Editing an antibody against an acyl carrier-related protein

A surface that mixes oily side chains with charged ones poses a chemical problem: a binder has to cover the nonpolar parts without burying a charge that lacks a partner. The target here, a peptide maturation system acyl carrier-related protein from Ruminiclostridium, offered such a surface, largely on helices. The binder was an antibody Fv.

Target sequence: MEREEVVKKLINMFNDMFNKKIDNTMSDEHYFSNKLGISPRELVYYFLEVETQYGVRIPEKCIADGSFCTINKTADILLSLN

Starting design: VH: QVQLKQSGPGLVAPSQSLSITCTVSGFSLTRYSVSWVRQPPGKGLEWLGVIYAFGGTDYNSALKSRLTISKDNSKSQVFLKMNSLQSEDTARYYCASNYFLTFQLEYWGQGTSVTVSA VL: DVLMTQSPLSLPVSLGDQASISCRSSQSLLYIDGTNYLEWYLQKPGQSPKLLIYKASNRFSGVPNRFSGSGSGTDFTLKISRVEAEDLGVYYCFQSRYDPDTFGGGTKLEIK

The two are predicted to dock like this:
Amino acid sequence: MEREEVVKKLINMFNDMFNKKIDNTMSDEHYFSNKLGISPRELVYYFLEVETQYGVRIPEKCIADGSFCTINKTADILLSLN
Amino acid sequence: QVQLKQSGPGLVAPSQSLSITCTVSGFSLTRYSVSWVRQPPGKGLEWLGVIYAFGGTDYNSALKSRLTISKDNSKSQVFLKMNSLQSEDTARYYCASNYFLTFQLEYWGQGTSVTVSA
Amino acid sequence: DVLMTQSPLSLPVSLGDQASISCRSSQSLLYIDGTNYLEWYLQKPGQSPKLLIYKASNRFSGVPNRFSGSGSGTDFTLKISRVEAEDLGVYYCFQSRYDPDTFGGGTKLEIK
Repeated sequence: MEREEVVKKLINMFNDMFNKKIDNTMSDEHYFSNKLGISPRELVYYFLEVETQYGVRIPEKCIADGSFCTINKTADILLSLN
Repeated sequence: QVQLKQSGPGLVAPSQSLSITCTVSGFSLTRYSVSWVRQPPGKGLEWLGVIYAFGGTDYNSALKSRLTISKDNSKSQVFLKMNSLQSEDTARYYCASNYFLTFQLEYWGQGTSVTVSA
Repeated sequence: DVLMTQSPLSLPVSLGDQASISCRSSQSLLYIDGTNYLEWYLQKPGQSPKLLIYKASNRFSGVPNRFSGSGSGTDFTLKISRVEAEDLGVYYCFQSRYDPDTFGGGTKLEIK
């Protein structure tokens, strides 16, 4: 998988799921920041959809250490699982 | 063996604050979310709020100005604080938990009976 | 907030009867992932509530197969094929799709 394609797909999923219009310049923003502005419930939905679309299970360690927190960090996790 | 054990006062004066502790065992608060639910005597269940495994919270709309849910992951404790208690806040208060990727309340504490005397 | 309306409020039965409890939500509980975020709980007298059904139709661990959940969107049903004495109590539906989560008003299953 190419990183640029992963980031683009994650942004498209985010925008489609939450009716947002974020772009690549926001890929380092925290999901709960004012710029991305999703709720904790919405983050659970996004986490589950990312696992489904990539056919992976994201390790619970990533939740415990806070790695699942931005589009770029999520891409890092996904690239590490391949 | 999942357990949620609750502690807190049985009797509270009007206008005072309620604090209840839910101590969990058999799972980690970094992997499980905890909700609070209350039940006035002879009445139905009322969802109060949740603290998610990753630290976010959400609250009952009518009560959110008076509620705070917090936790200490290292002590396996979740805290409910409610301010400005009135007689209608008399109820049995439950904590309940779910795996962080689900929303159904799978495990329940025994409940804490709280009476607000007029 | 999503309003959860249960009917009937009281359901008197004889042991061995089939029972059916209805729950309606003011908004669709069907999310874009195809899941209906609707749960059923039973509270027996003097006990904490217990999870029976999650995601509208899945029985929780240890729940007898005489319990079944069905429905989608805004209309949901809990059925008990043959009521036993241990099934008596108050049944609550619960929506878990929208913040804040909300309970229905309850349905009391009791002996005629």

Binder residues are marked HC for heavy chain or LC for light chain and numbered sequentially along each chain, while unmarked residues belong to the target. All structures were computed, and each effect came from comparing predicted interfaces rather than from measurement. Every step was built on the best design so far, called the working design.

The first step changed LC Tyr98 to Val in CDR-L3, where the tyrosine only grazed Arg41. The edit seemed to leave predicted affinity about the same and was not kept. Valine grazed Arg41 too, suggesting that the large ring had contributed little.

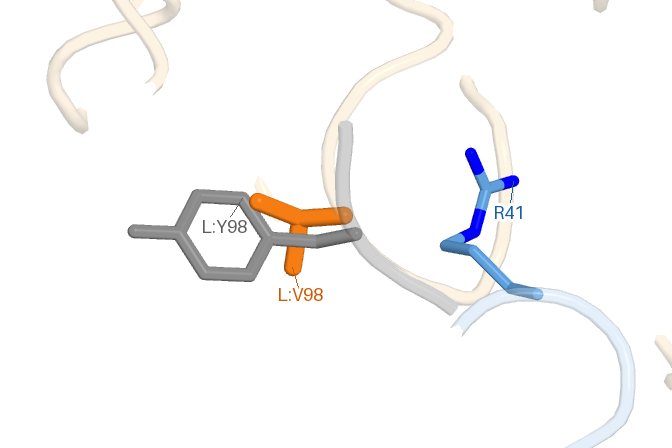
LC Tyr98 to Val beside target Arg41, with the old side chain in gray, the new one in orange and the target in blue. These views use one predicted model apiece and draw its polar contacts as dashes; the discussion ignores those that don't recur across predictions.

Next came HC Tyr99 to Phe in CDR-H3. The tyrosine lay against Glu60 and formed a hydrogen bond with it. The mutant was expected to bind about as well as the working design, which stayed unchanged. Phenylalanine kept the contact but lost the bond, perhaps cheaply, since water can replace an exposed hydrogen-bonding partner.

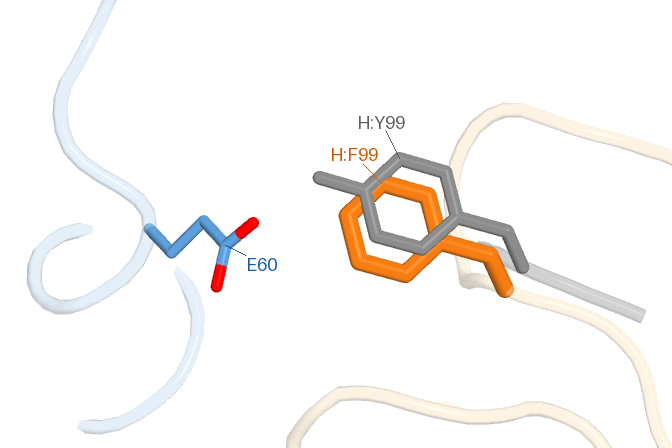
HC Tyr99 to Phe beside target Glu60.

The third step changed LC Tyr98 to His, again replacing the ring that brushed Arg41. The predicted effect was favorable, and this became the working design. Histidine itself hardly met Arg41, but neighboring LC Arg97 gained a backbone hydrogen bond to it. The benefit may have come through the loop's positioning, although the contacts did not explain why histidine helped where valine had not.

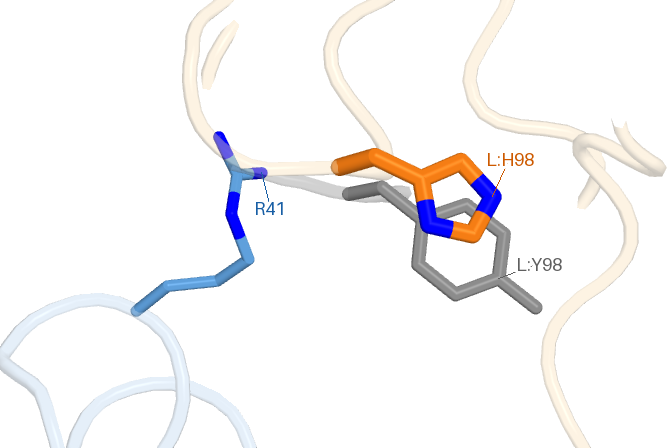
LC Tyr98 to His beside target Arg41.

HC Phe54 to Tyr was then paired with LC Asp99 to Trp. The phenylalanine, in CDR-H2, nestled against Leu43, Val44, Phe47 and Ile63, while the aspartate, in CDR-L3, formed a salt bridge with Arg41. The pair seemed to diminish predicted affinity sharply and was discarded. No reliable bound arrangement emerged, so there were no new contacts to read. A hydroxyl in an oily patch and a bulky ring in place of a charge partner were both plausible causes.

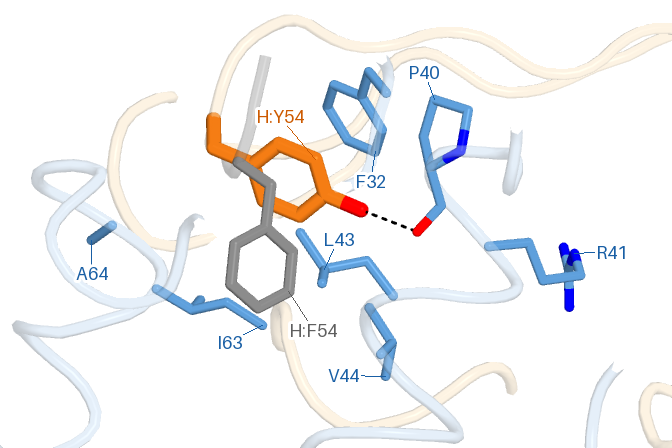
HC Phe54 to Tyr among target Phe32, Pro40, Leu43, Val44 and Ile63.

The fifth step combined HC Phe100 to His with LC Tyr31 to Phe. The CDR-H3 phenylalanine touched Phe47, Glu60 and Ile63, and the CDR-L1 tyrosine rested on Tyr45. This mutant was predicted to bind far less avidly than the working design and was dropped. LC Phe31 reached both Met17 and Tyr45, but HC His100 retained only Ile63, and HC Tyr99 lost its hold on Glu60. The more polar histidine may have suited its oily surroundings poorly, though neither edit was tested alone.

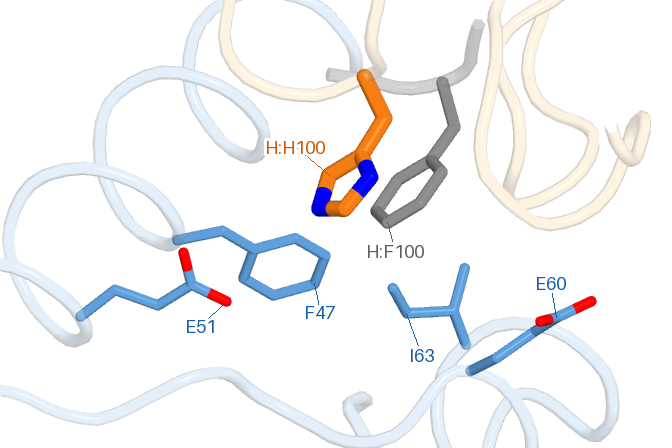
HC Phe100 to His near target Phe47, Glu51, Glu60 and Ile63.

HC Val34 to Ile and LC Ile32 to Asn followed, at positions in CDR-H1 and CDR-L1 that had no consistent contact with the target. The computed effect was negligible, and the working design stood. Neither replacement engaged the target either, which probably explained the indifference.

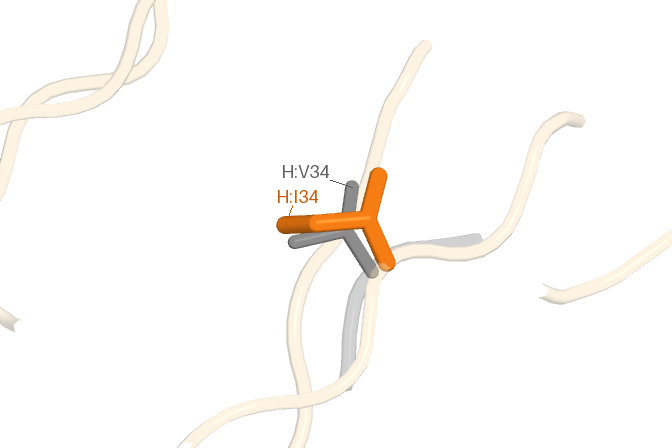
HC Val34 to Ile, with no target residue near enough to be drawn.

The seventh step changed LC Ser96 to Thr and LC Arg97 to Asn in CDR-L3. Both old residues made backbone hydrogen bonds to Arg41, and the arginine also bonded to Tyr45. The edits seemed to weaken modelled binding greatly and were set aside. LC Thr96 preserved its bond, whereas LC Asn97 merely skimmed Arg41 and Tyr45. The two lost bonds offered a likely explanation, but threonine's added branch could also have strained the loop.

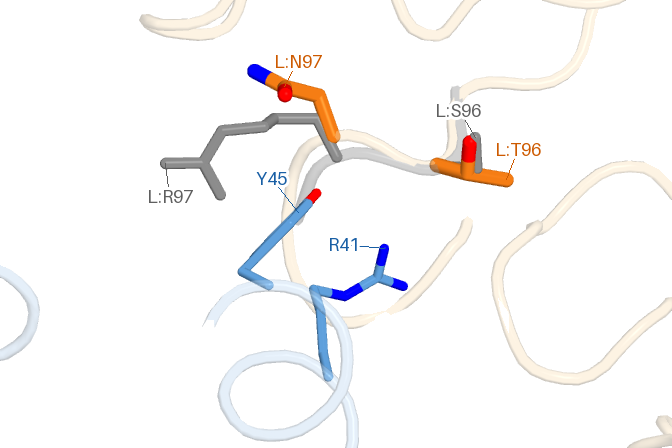
LC Ser96 to Thr and LC Arg97 to Asn near target Arg41 and Tyr45.

HC Gly56 to Ala added a methyl group in CDR-H2, where the glycine only just reached Pro40. The mutant was expected to bind much as the working design did and was not retained. Alanine settled against Phe32 and Pro40, and HC Phe54 also picked up Pro40. There was apparently room for the methyl, but the extra contact brought no clear reward.

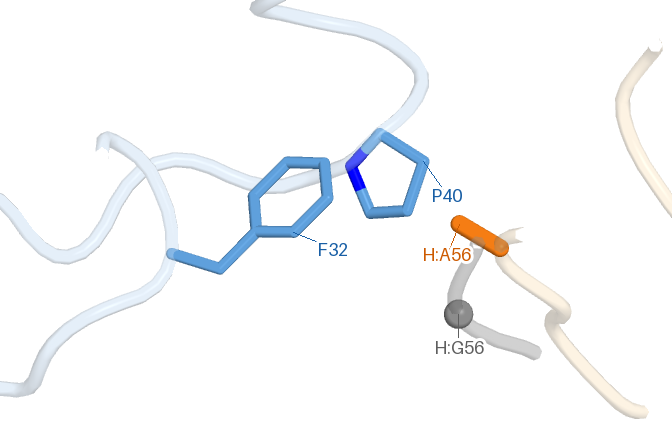
HC Gly56 to Ala beside target Phe32 and Pro40.

The ninth step joined HC Arg31 to Lys with HC Leu101 to Phe. The CDR-H1 arginine formed a salt bridge with Glu60, and the CDR-H3 leucine leaned on Phe47 and Leu48. The prediction was strongly unfavorable, so both edits were abandoned. Lysine made no lasting contact, phenylalanine traded Leu48 for Ile63, and LC Arg97 lost its bond to Arg41. The larger ring may have shifted the fit, but its cost could not be separated from that of the missing salt bridge.

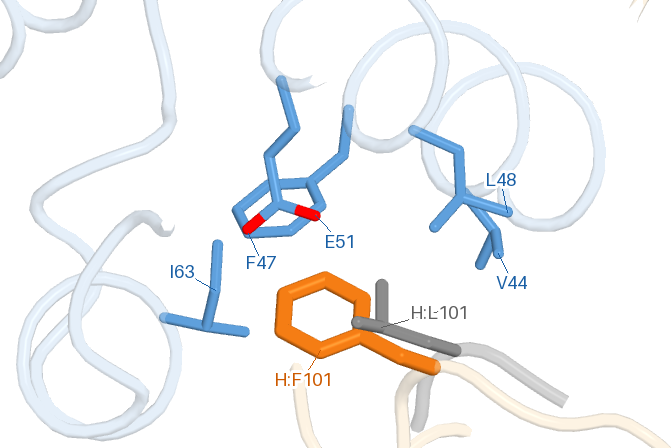
HC Leu101 to Phe among target Val44, Phe47, Leu48, Glu51 and Ile63.

HC Phe54 to Met was next tried with HC Tyr99 to Lys, replacing the ring against Leu43, Val44, Phe47 and Ile63 and the ring bonded to Glu60. The pair seemed to reduce predicted affinity and was not carried forward. Methionine touched only Phe32 and Leu43. Lysine formed a salt bridge with Glu60, but HC Arg31 lost its own. The design had probably exchanged one charge pair for another while covering less of the oily patch.

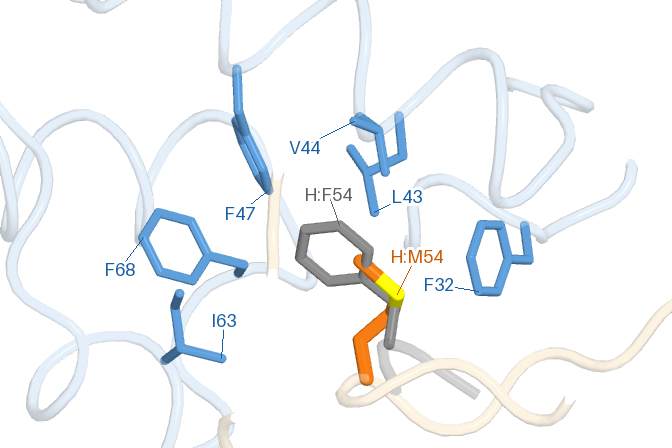
HC Phe54 to Met near target Phe32, Leu43, Val44, Phe47 and Ile63.

The eleventh step changed HC Phe103 to Arg and HC Leu105 to Met in CDR-H3. The phenylalanine lay against Arg41, Val44 and Tyr45, while the leucine stayed clear of the target. The mutant was predicted to bind much less avidly than the working design and was rejected. The complex could not be modelled with confidence. Putting a positive charge beside Arg41, in space that had held a nonpolar ring, was the likelier trouble, though the edits were not separated.

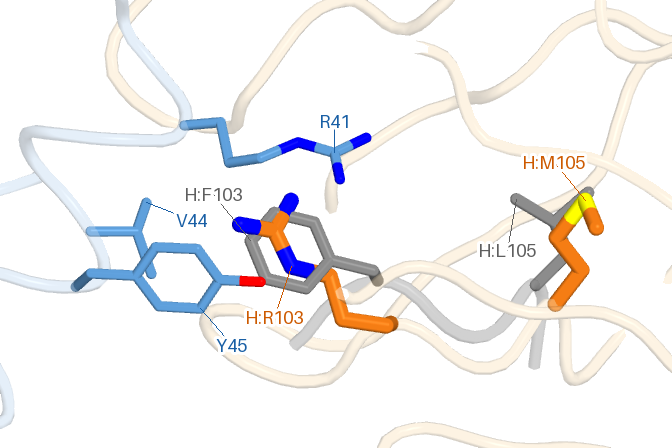
HC Phe103 to Arg and HC Leu105 to Met, shown with target Arg41, Val44 and Tyr45.

HC Phe100 to Ile then came with LC Ile32 to Arg. The phenylalanine contacted Phe47, Glu60 and Ile63, and the old isoleucine had no regular partner. The computed effect was favorable, and the pair entered the working design. HC Ile100 fitted against Ile63 and Ala64, while LC Arg32 formed a salt bridge with Asp16 and lay along Met17. Nearby contacts shifted, and LC Arg97 gave up its bond to Arg41. Arginine plausibly supplied reach and charge that asparagine had lacked, while isoleucine kept HC position 100 nonpolar. Either or both could have produced the gain.

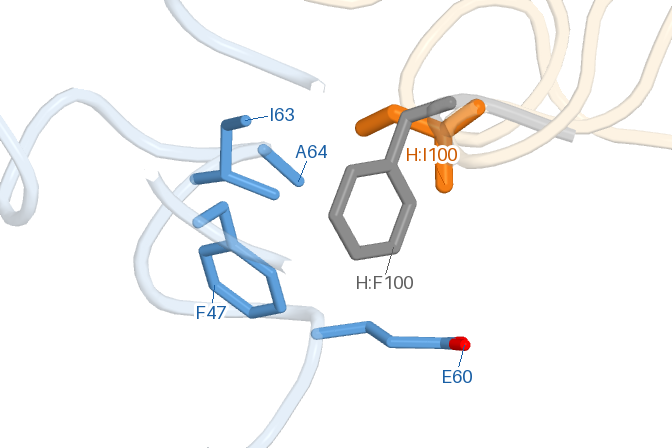
HC Phe100 to Ile near target Phe47, Glu60, Ile63 and Ala64.

The thirteenth step combined HC Arg31 to Ser with HC Gly56 to Ala. By then the arginine rested against Lys61, and the glycine still skimmed Pro40. The edits seemed to enhance predicted affinity, and both were kept. Serine stood away from the target, and alanine again met Phe32 and Pro40. Removing a positive charge from beside Lys61 may have relieved repulsion. Alanine alone had been neutral, but in an earlier design, so the credit remained uncertain.

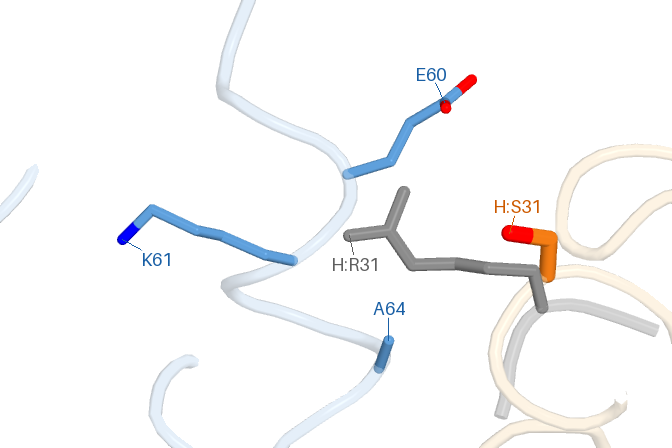
HC Arg31 to Ser near target Glu60, Lys61 and Ala64.

HC Ala56 to Ser was then paired with LC Asp99 to Glu. The alanine touched Phe32 and Pro40, while the aspartate had a hydrogen bond with Ser39 and a salt bridge with Arg41. The mutant was expected to bind about as avidly as the working design, which was retained. Serine kept only Pro40. Glutamate still bonded to Ser39 and exchanged the salt bridge for a hydrogen bond to the backbone of Arg41, which may have compensated.

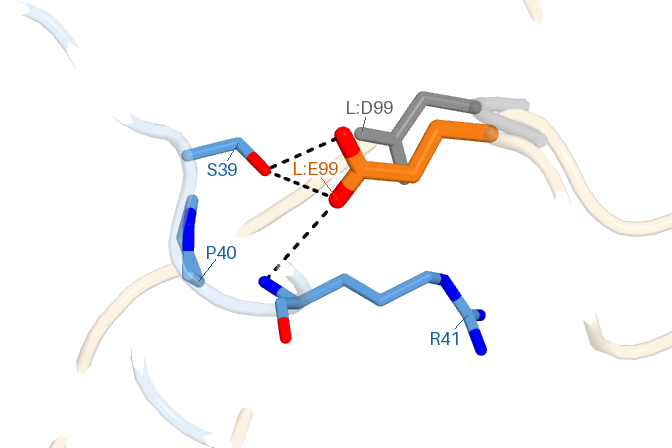
LC Asp99 to Glu beside target Ser39, Pro40 and Arg41.

The fifteenth step changed LC Tyr31 to Ile, removing a ring that rested on Tyr45. It had no clear predicted effect and was not adopted. Isoleucine lost touch with the target and HC Leu101 slipped off Leu48, while LC Ser96 gained a backbone hydrogen bond to Tyr45. With other residues also engaging Tyr45, this ring was apparently dispensable.

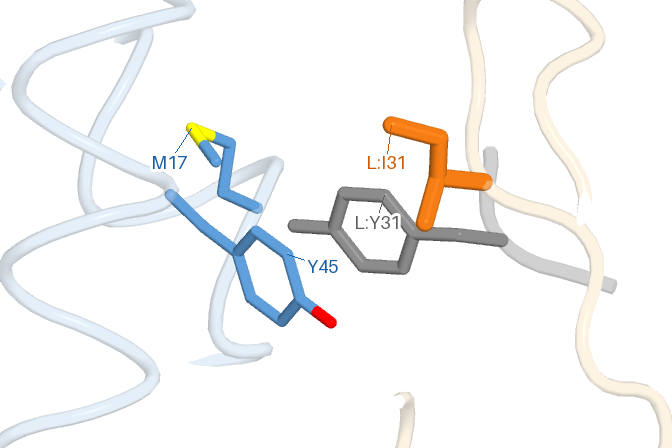
LC Tyr31 to Ile near target Met17 and Tyr45.

The best design overall came from the thirteenth step and carried HC Arg31 to Ser, HC Gly56 to Ala, HC Phe100 to Ile, LC Ile32 to Arg and LC Tyr98 to His. It was predicted to bind far better than the starting design, with a confidently modelled interface.

Final design: VH: QVQLKQSGPGLVAPSQSLSITCTVSGFSLTSYSVSWVRQPPGKGLEWLGVIYAFGATDYNSALKSRLTISKDNSKSQVFLKMNSLQSEDTARYYCASNYILTFQLEYWGQGTSVTVSA VL: DVLMTQSPLSLPVSLGDQASISCRSSQSLLYRDGTNYLEWYLQKPGQSPKLLIYKASNRFSGVPNRFSGSGSGTDFTLKISRVEAEDLGVYYCFQSRHDPDTFGGGTKLEIK

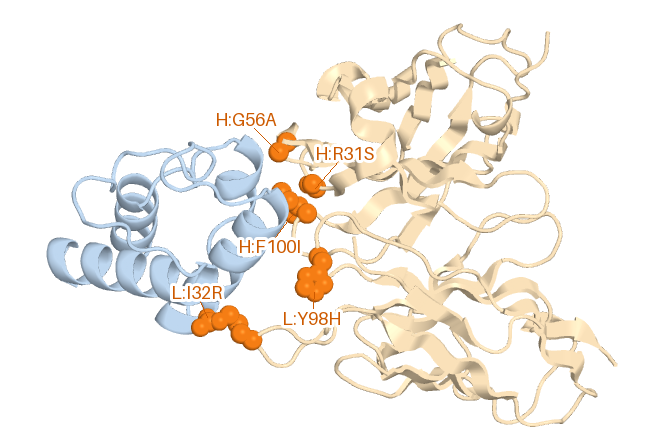
The final complex, with the target in pale blue, the binder in pale orange and the side chains that differ from the start as orange spheres.

For this target, the predictions favored a nonpolar center bordered by matched charges. The center was covered by aromatic HC Phe54 over Leu43, Val44 and Ile63, aromatic HC Phe103 against Val44 and Tyr45, and aliphatic HC Ile100 and HC Leu101 against Ile63, Ala64, Phe47 and Leu48. Around it, acidic LC Asp99 and LC Asp101 paired with Arg41, the backbone of LC Ser96 and LC Arg97 bonded to Arg41 and Tyr45, and basic LC Arg32 reached Asp16 and Glu49. The predictions also favored histidine at LC position 98 and tolerated small side chains at HC position 56. Although these changes were seen only in paired edits, they argued for avoiding polar or charged groups in the oily center, a larger ring at HC position 101, disruption of the CDR-L3 contacts with Arg41, and a positive charge beside Lys61.